# Reshaping a nanobody against the flagellar protein FliT

The nanobody in this study covers a helical surface of FliT, a flagellar protein from Desulfovibrionaceae. Leucines and alanines give this surface a nonpolar component, while arginine, lysine, aspartate and glutamate side chains lie among them. All structures here are computed, and every statement about binding rests on a prediction of the interface, not a measurement.

Target sequence: MDARRKTLNEVLEMGRRELKHLLAGDVMEAEELARERCDKAQQVLSGLDKESVQALEGELRAFDSLQRDLTAEASLLKDRVRDELTNLRKQSKRLAGYKVGAGFTKSGFNRSRFVSRTG

Starting nanobody: QVKLEESGGGLVQAGGSLRLSCAASERTLSNFGMAWFRQAPGAEREFVAVINSDGGSTYYADSVKGRFTISRDNAKVTVYLQMNNLKREDTAVYFCAVGPRYYYRFGPEYAYYWGQGTQVTVSS

Predicted structure:
């Protein structure tokens, strides 16, 4: 009982550290902690009898609440990373066009023989 | 770096008022529930009040209902505790805490991060 409580509290502390990394955007550190935490959590949760579940109810409810928030924050971080990658790809395309525009600068914006609209 | 910094503690006479503030270092903490706990000398840390992330749901310990009011300013990522009609038994170190965004238990085991605490002393 005391060993399982100690281990479950260690899992909770690992999850709090993981959450700190998710909030800071430290993707690799959060992923590594999540893997280690998941393995340790499985060890302590495996084989719990009814008496142990009753004795650890507070820690188990705290674990469930923390897991829900970790999942939510990981999803938010994933979305932010995807958005940033999309923005960087757009900037890369603009820089490639800017390199073409360096030659374009020699001739000016609309100095080619094409004058876009006479209007 | 997650940091919670309490302020506003001090010495006050019984019947008086104080307002505690807790500023969070990370804007993303506005998505979580925030709470106040307190610890008197030689006692266990006990729940005082909690406010959910949306600012709509609050809960208080029976000993402070009607006297204390918790509120938050998500733009500043700050939680407040207005303490009125203070009694000598309110003397304690008050701790700010961050916890689940949908908080339905008020035990300290749910807290993710704690502040360093601010002393409130209620005299005669």
């Amino acid at each position: 009982m005391d060993a399982r409580r100690k281990t479950l509290n260690e899992v909770l502390e690992m999850g709090r550290r993981e959450l700190k990394h998710l909030l800071a955007g430290d993707v690799m550190e959060a992923e590594e902690l999540a893997r280690e935490r998941c393995d340790k959590a499985q060890q302590v949760l495996s084989g719990l009898d009814k008496e142990s579940v009753q004795a650890l109810e507070g820690e188990l409810r705290a674990f469930d609440s923390l897991q829900r928030d970790l999942t939510a924050e990981a999803s938010l971080l994933k979305d932010r990373v995807r958005d940033e990658l999309t923005n960087l790809r757009k900037q890369s395309k603009r820089l490639a066009g800017y390199k073409v525009g360096a030659g374009f600068t020699k001739s000016g914006f609309n100095r080619s023989r094409f004058v876009s609209r006479t209007g | 770096q997650v940091k919670l910094e309490e302020s506003g503690g001090g010495l006050v006479q019984a019947g008086g008022s104080l307002r505690l503030s807790c500023a969070a270092s990370e804007r993303t903490l506005s998505n979580f529930g925030m709470a106040w706990f307190r610890q008197a000398p030689g006692a266990e840390r006990e729940f005082v009040a909690v406010i959910n992330s949306d600012g709509g749901s609050t809960y208080y310990a029976d000993s402070v209902k009607g006297r204390f009011t918790i509120s938050r300013d998500n733009a500043k990522v700050t939680v407040y505790l207005q303490m009125n009609n203070l009694k000598r038994e309110d003397t304690a170190v008050y701790f700010c805490a961050v916890g689940p965004r949908y908080y339905y238990r008020f035990g300290p085991e749910y807290a993710y991060y704690w502040g360093q605490g601010t002393q409130v002393t209620v005299s005669s």

Residues are numbered sequentially along each chain, not by an antibody scheme. Each variant is built on, and compared with, the running best, initially the starting nanobody. All substitutions are in the binder.

## 1. p.Phe32Arg

The CDR1 substitution p.Phe32Arg is predicted to be very harmful. The original ring lies against target Leu19, Leu23, Asp69 and Glu73, whereas the arginine variant cannot be placed reliably. Although the nearby acids might seem to invite a positive charge, the leucines probably need a nonpolar partner.

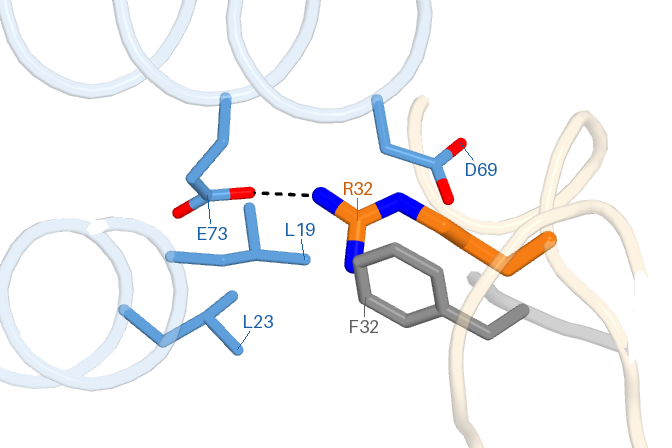
The p.Phe32Arg site beside target Leu19, Leu23, Asp69 and Glu73, with the old side chain gray, the new one orange and target residues blue. These views use one predicted model apiece and draw its polar contacts as dashes; the text follows the consensus of the predictions, so the two can differ.

## 2. p.Arg105Gly, p.Glu109Ile and p.Tyr110Phe

With p.Arg105Gly, p.Glu109Ile and p.Tyr110Phe together in CDR3, predicted affinity decreases sharply. Beforehand, binder Arg105 has no persistent contact, Glu109 makes a backbone hydrogen bond to target Arg16, and Tyr110 rests on target Arg61, Ala62 and Ser65. No dependable complex emerges afterward, and this variant alone cannot assign the blame.

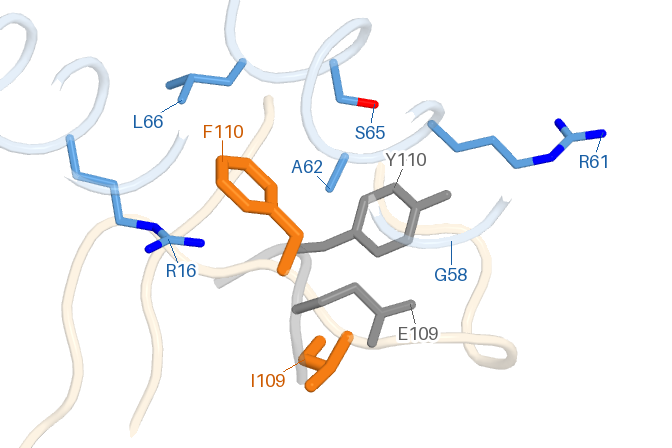
The p.Tyr110Phe and p.Glu109Ile substitutions, overlaid on the earlier pose near target Arg16, Gly58, Arg61, Ala62 and Ser65.

## 3. p.Tyr104Thr

In CDR3, p.Tyr104Thr is expected to help, and it enters the running best. The tyrosine only grazes target Arg61, and threonine makes no lasting contact. The contacts do not explain the gain, though a smaller, branched residue may suit the loop's shape.

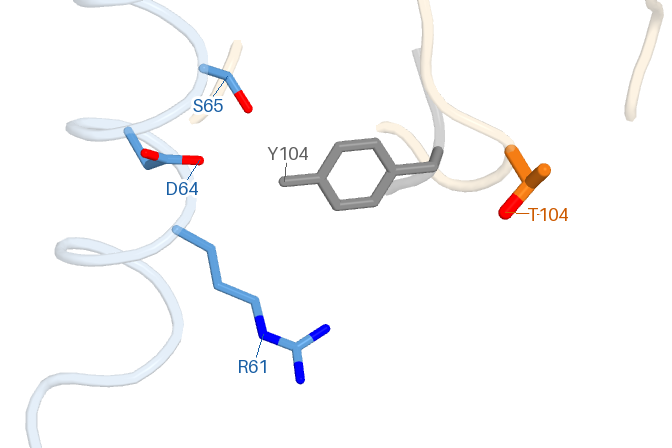
The p.Tyr104Thr site with target Arg61, Asp64 and Ser65.

## 4. p.Tyr110Phe

Predicted affinity increases with p.Tyr110Phe alone, so it is carried forward. Either ring at this CDR3 position lies against target Arg61, Ala62 and Ser65, although framework Val2 now loses its contact with target Lys20. The tyrosine hydroxyl has no evident hydrogen bond to the target, and removing it may lower the cost of burying the ring.

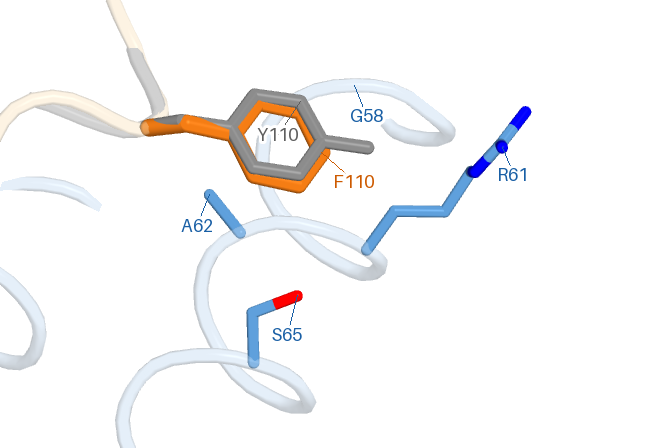
The p.Tyr110Phe site with target Gly58, Arg61, Ala62 and Ser65.

## 5. p.Glu109Ile

On its own, p.Glu109Ile is expected to reduce affinity greatly. In the running best, this CDR3 glutamate sits against target Gly58 and Ala62 and makes a backbone hydrogen bond to target Arg16. The variant has no trustworthy binding geometry, perhaps because isoleucine branches close to the backbone or lacks the negative charge. This substitution could account for the loss in variant 2.

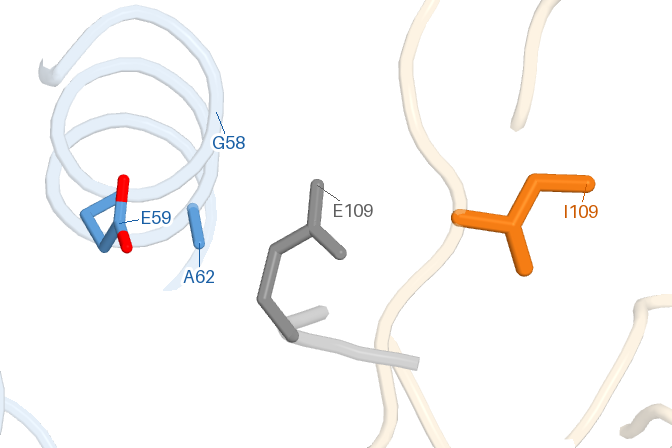
The p.Glu109Ile substitution, overlaid on the earlier pose beside target Gly58, Glu59 and Ala62.

## 6. p.Arg101Tyr

The CDR3 substitution p.Arg101Tyr is expected to hurt badly. Arginine forms salt bridges with target Asp69 and Glu73, plus a backbone hydrogen bond to that aspartate. With tyrosine, the binder's placement becomes uncertain. A neutral ring presumably cannot replace a positive charge facing this acidic patch.

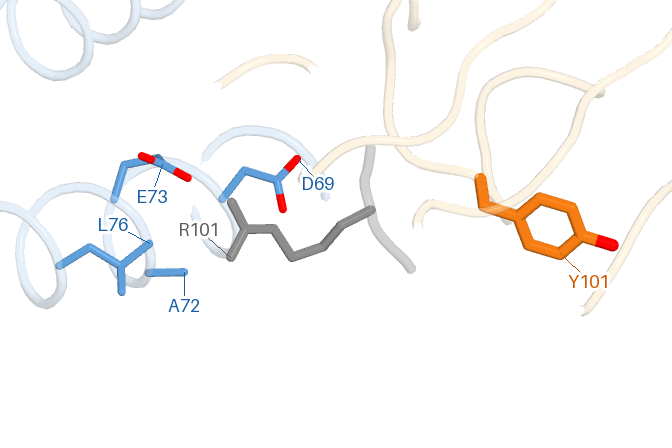
The p.Arg101Tyr substitution, overlaid on the earlier pose near target Asp69, Ala72, Glu73 and Leu76.

## 7. p.Phe32Tyr, p.Asn52Ser and p.Ala111Phe

Combining p.Phe32Tyr in CDR1, p.Asn52Ser in CDR2 and p.Ala111Phe in CDR3 is predicted to be harmful. Binder Tyr32 gains a hydrogen bond to target Glu73 but gives up packing against target Leu19 and Leu23. Binder Phe111 only brushes target Arg16, where alanine made a backbone hydrogen bond, and position 52 has no stable contact either way. These losses may outweigh new packing between binder Arg101 and target Asp69, but the individual effects are unresolved.

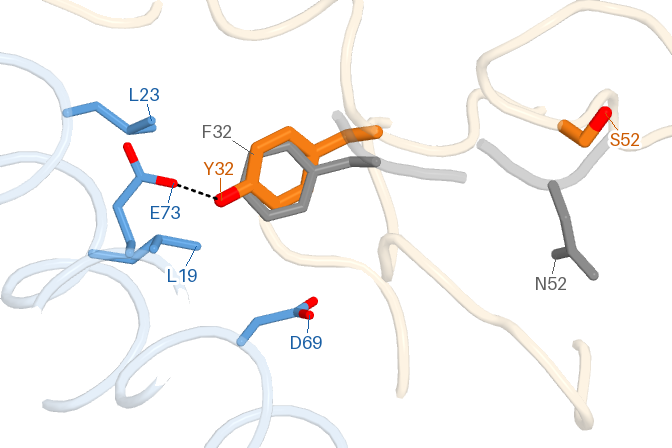
The p.Phe32Tyr and p.Asn52Ser sites with target Leu19, Leu23, Asp69 and Glu73.

## 8. p.Asn31Arg, p.Pro108Glu and p.Ala111Phe

Together, p.Asn31Arg in CDR1 and p.Pro108Glu and p.Ala111Phe in CDR3 are expected to enhance affinity, and all join the running best. Where asparagine hardly reached, binder Arg31 forms a salt bridge with target Glu73 and lies against target Leu76. Binder Glu108, like the proline, has no regular partner, Phe111 keeps the backbone hydrogen bond to target Arg16, and Arg105 now meets target Arg61. The new arginine's reach and charge offer a plausible explanation, although its effect is not isolated.

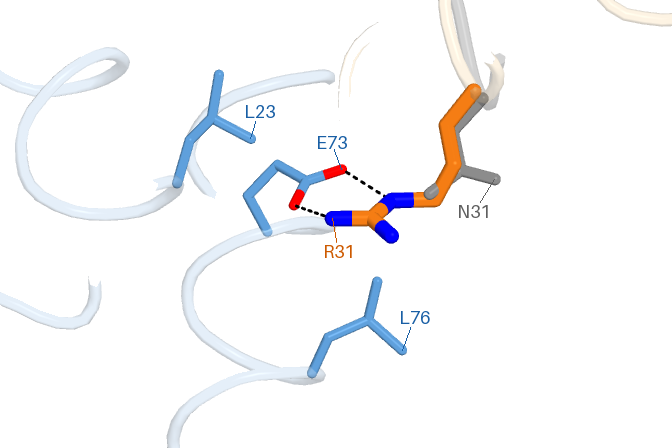
The p.Asn31Arg site with target Leu23, Glu73 and Leu76.

## 9. p.Phe32Tyr

When p.Phe32Tyr is made alone, predicted affinity decreases. The ring still meets target Leu19, Asp69 and Glu73 and adds a hydrogen bond to the glutamate, but it loses target Leu23. In this setting, the polar bond apparently does not repay the lost nonpolar contact, and the running best keeps phenylalanine.

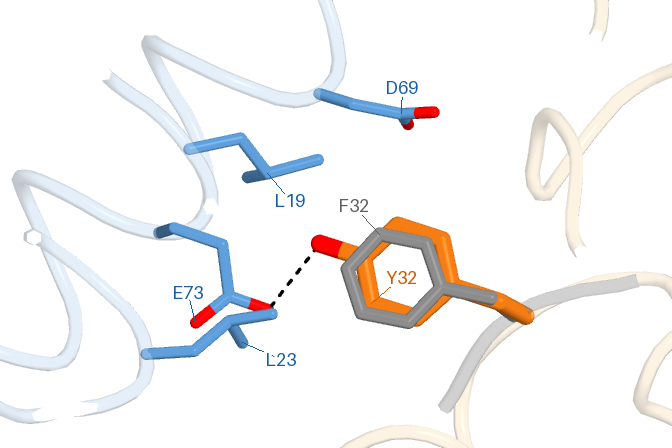
The p.Phe32Tyr site among target Leu19, Leu23, Asp69 and Glu73.

## 10. p.Glu109Ile

Repeated on the updated running best, p.Glu109Ile is predicted to be severely harmful. Glutamate still provides the backbone hydrogen bond to target Arg16 and the fit against target Gly58 and Ala62, while isoleucine again yields no reliable complex. New neighbors at binder positions 108 and 111 do not make it tolerable.

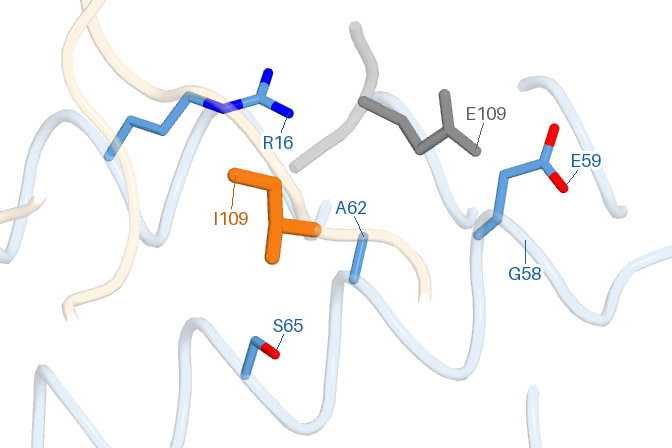
The p.Glu109Ile substitution, overlaid on the earlier pose near target Arg16, Gly58, Glu59, Ala62 and Ser65.

## 11. p.Thr28Ile, p.Arg31Asp and p.Tyr112Met

A variant with p.Thr28Ile and p.Arg31Asp in CDR1 and p.Tyr112Met in CDR3 is expected to reduce affinity greatly. In the running best, Thr28 touches target Leu23, Arg31 pairs with target Glu73, and Tyr112 lies among target Arg16, Leu19, Leu66 and Asp69, hydrogen bonding to the last. The variant's position is uncertain. Aspartate may repel the target glutamate, and methionine lacks both ring and hydroxyl, but no single cause is established.

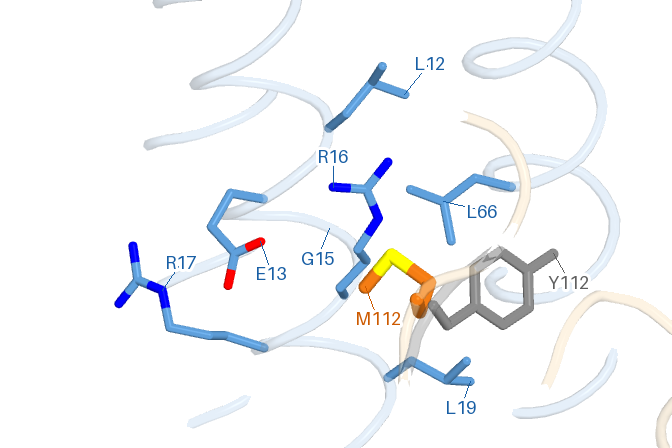
The p.Tyr112Met substitution, overlaid on the earlier pose near target residues including Leu12, Arg16, Leu19 and Leu66.

## 12. p.Thr28Gly

The CDR1 substitution p.Thr28Gly is predicted to be harmless, with no clear gain, so the running best stands. Threonine's packing against target Leu23 dwindles to a glancing touch with glycine. That side chain therefore seems to contribute little.

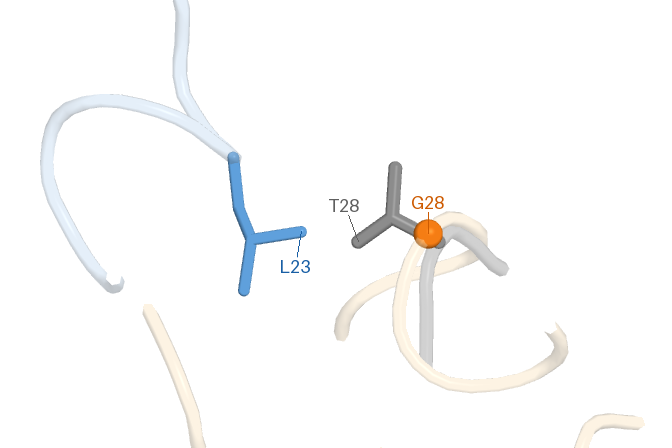
The p.Thr28Gly site beside target Leu23.

## 13. p.Tyr113Leu

With p.Tyr113Leu in CDR3, predicted affinity decreases steeply. Tyrosine rests against target Arg16, Leu19 and Lys20 and hydrogen bonds to the backbone of that arginine and lysine. The leucine variant finds no convincing placement. Hydrophobicity alone appears insufficient here, since leucine is shorter and its side chain cannot form hydrogen bonds.

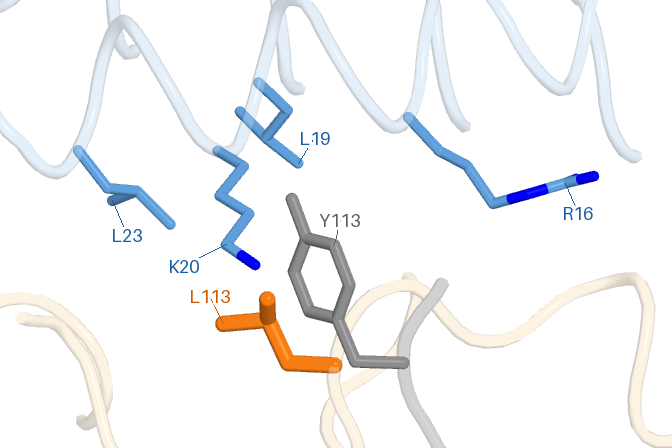
The p.Tyr113Leu site with target Arg16, Leu19, Lys20 and Leu23.

## 14. p.Phe32Lys, p.Phe111Tyr and p.Tyr112Arg

Introducing p.Phe32Lys in CDR1 with p.Phe111Tyr and p.Tyr112Arg in CDR3 is expected to hurt severely. Before the change, binder Phe32 and Tyr112 both cover target Leu19, and Phe111 makes a backbone hydrogen bond to target Arg16. No credible arrangement follows it. Placing charges against a leucine is probably costly, as variant 1 suggests, although these substitutions cannot be judged separately.

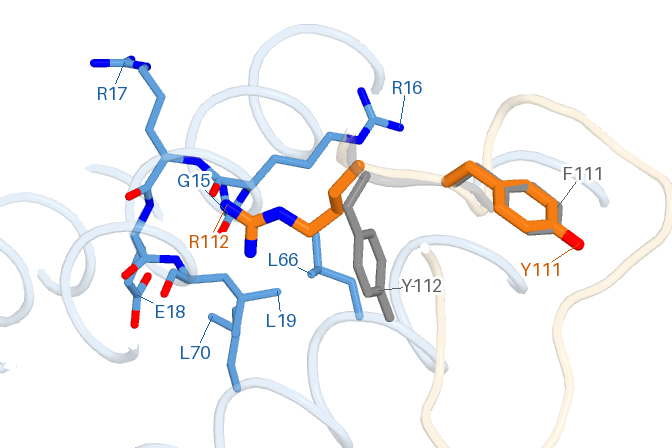
The p.Tyr112Arg and p.Phe111Tyr substitutions, overlaid on the earlier pose near target residues including Arg16, Leu19, Leu66 and Leu70.

## 15. p.Thr28Gly, p.Phe32Tyr and p.Tyr102Glu

The combination of p.Thr28Gly and p.Phe32Tyr in CDR1 with p.Tyr102Glu in CDR3 is predicted to be helpful and becomes the running best. Binder Tyr32 again trades target Leu23 for a hydrogen bond to target Glu73. Binder Gly28 only skims that leucine, but Leu29 now settles against it. Binder position 102 loses a faint contact with target Ser65, and Arg101 loses its salt bridge to target Asp69.

On the same background, p.Thr28Gly alone is neutral and p.Phe32Tyr alone is expected to hurt. Glycine may let CDR1 adjust so that Leu29 covers what the ring vacates, but a contribution from p.Tyr102Glu is also possible.

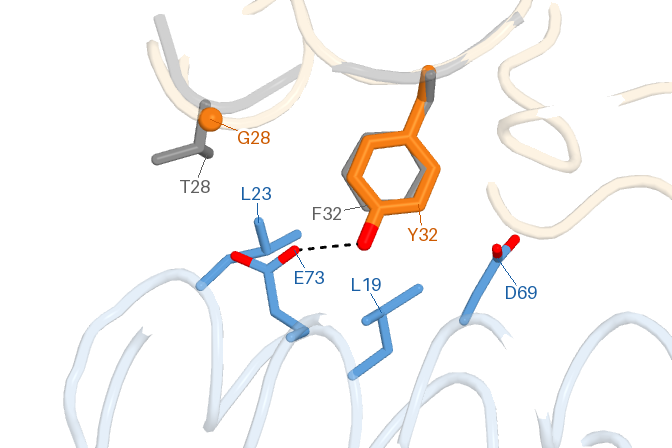
The p.Phe32Tyr and p.Thr28Gly sites with target Leu19, Leu23, Asp69 and Glu73.

## 16. p.Ser53Pro

Predicted affinity is essentially unchanged by p.Ser53Pro in CDR2, and the substitution is not retained. Neither residue makes sustained contact with the target. The salt bridge from binder Arg101 to target Asp69 returns, without evident benefit.

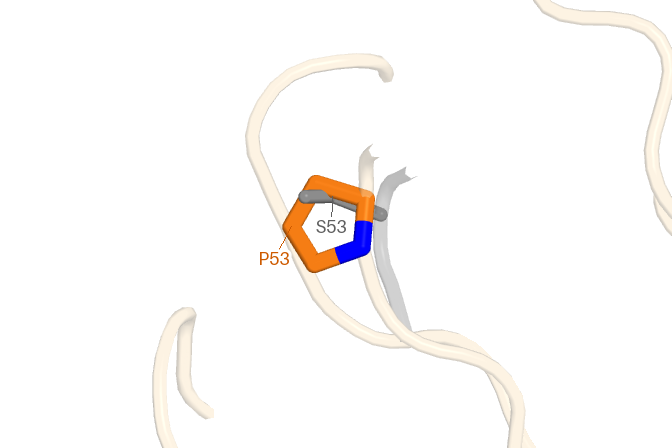
The p.Ser53Pro site, with no target residue near enough to draw.

## The resulting design and what FliT favors

The best design overall is variant 15: QVKLEESGGGLVQAGGSLRLSCAASERGLSRYGMAWFRQAPGAEREFVAVINSDGGSTYYADSVKGRFTISRDNAKVTVYLQMNNLKREDTAVYFCAVGPREYTRFGEEFFYYWGQGTQVTVSS

It carries p.Thr28Gly, p.Asn31Arg, p.Phe32Tyr, p.Tyr102Glu, p.Tyr104Thr, p.Pro108Glu, p.Tyr110Phe and p.Ala111Phe. Its predicted binding is far better than that of the starting nanobody, and its interface is modelled with confidence.

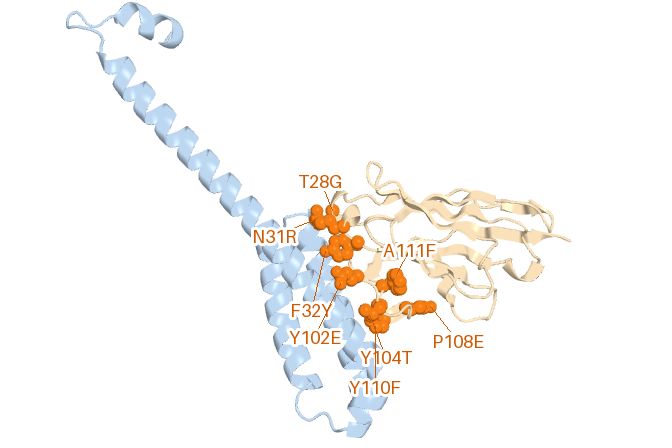
The final complex, with the target pale blue, the binder pale orange and side chains that differ from the start as orange spheres.

The predictions favor aromatic residues over the target's nonpolar surface. Binder positions 32, 112 and 113 surround target Leu19, with the tyrosines at 112 and 113 also supplying hydrogen bonds. At binder position 110, facing target Arg61 and Ala62, phenylalanine is preferred to tyrosine. Position 32 also prefers phenylalanine when changed alone, and tyrosine succeeds there only in a combination where binder Leu29 covers target Leu23.

Around these rings, the predictions favor arginine at binder position 101, and probably at 31, facing target Glu73. They also favor keeping binder Glu109 against target Gly58 and Ala62, with backbone hydrogen bonds from positions 109 and 111 to target Arg16. The changes to avoid are a positive charge at binder position 32, tyrosine at 101, isoleucine at 109 and leucine at 113. Replacing binder Tyr112 also looks unfavorable, although that evidence comes only from combined substitutions.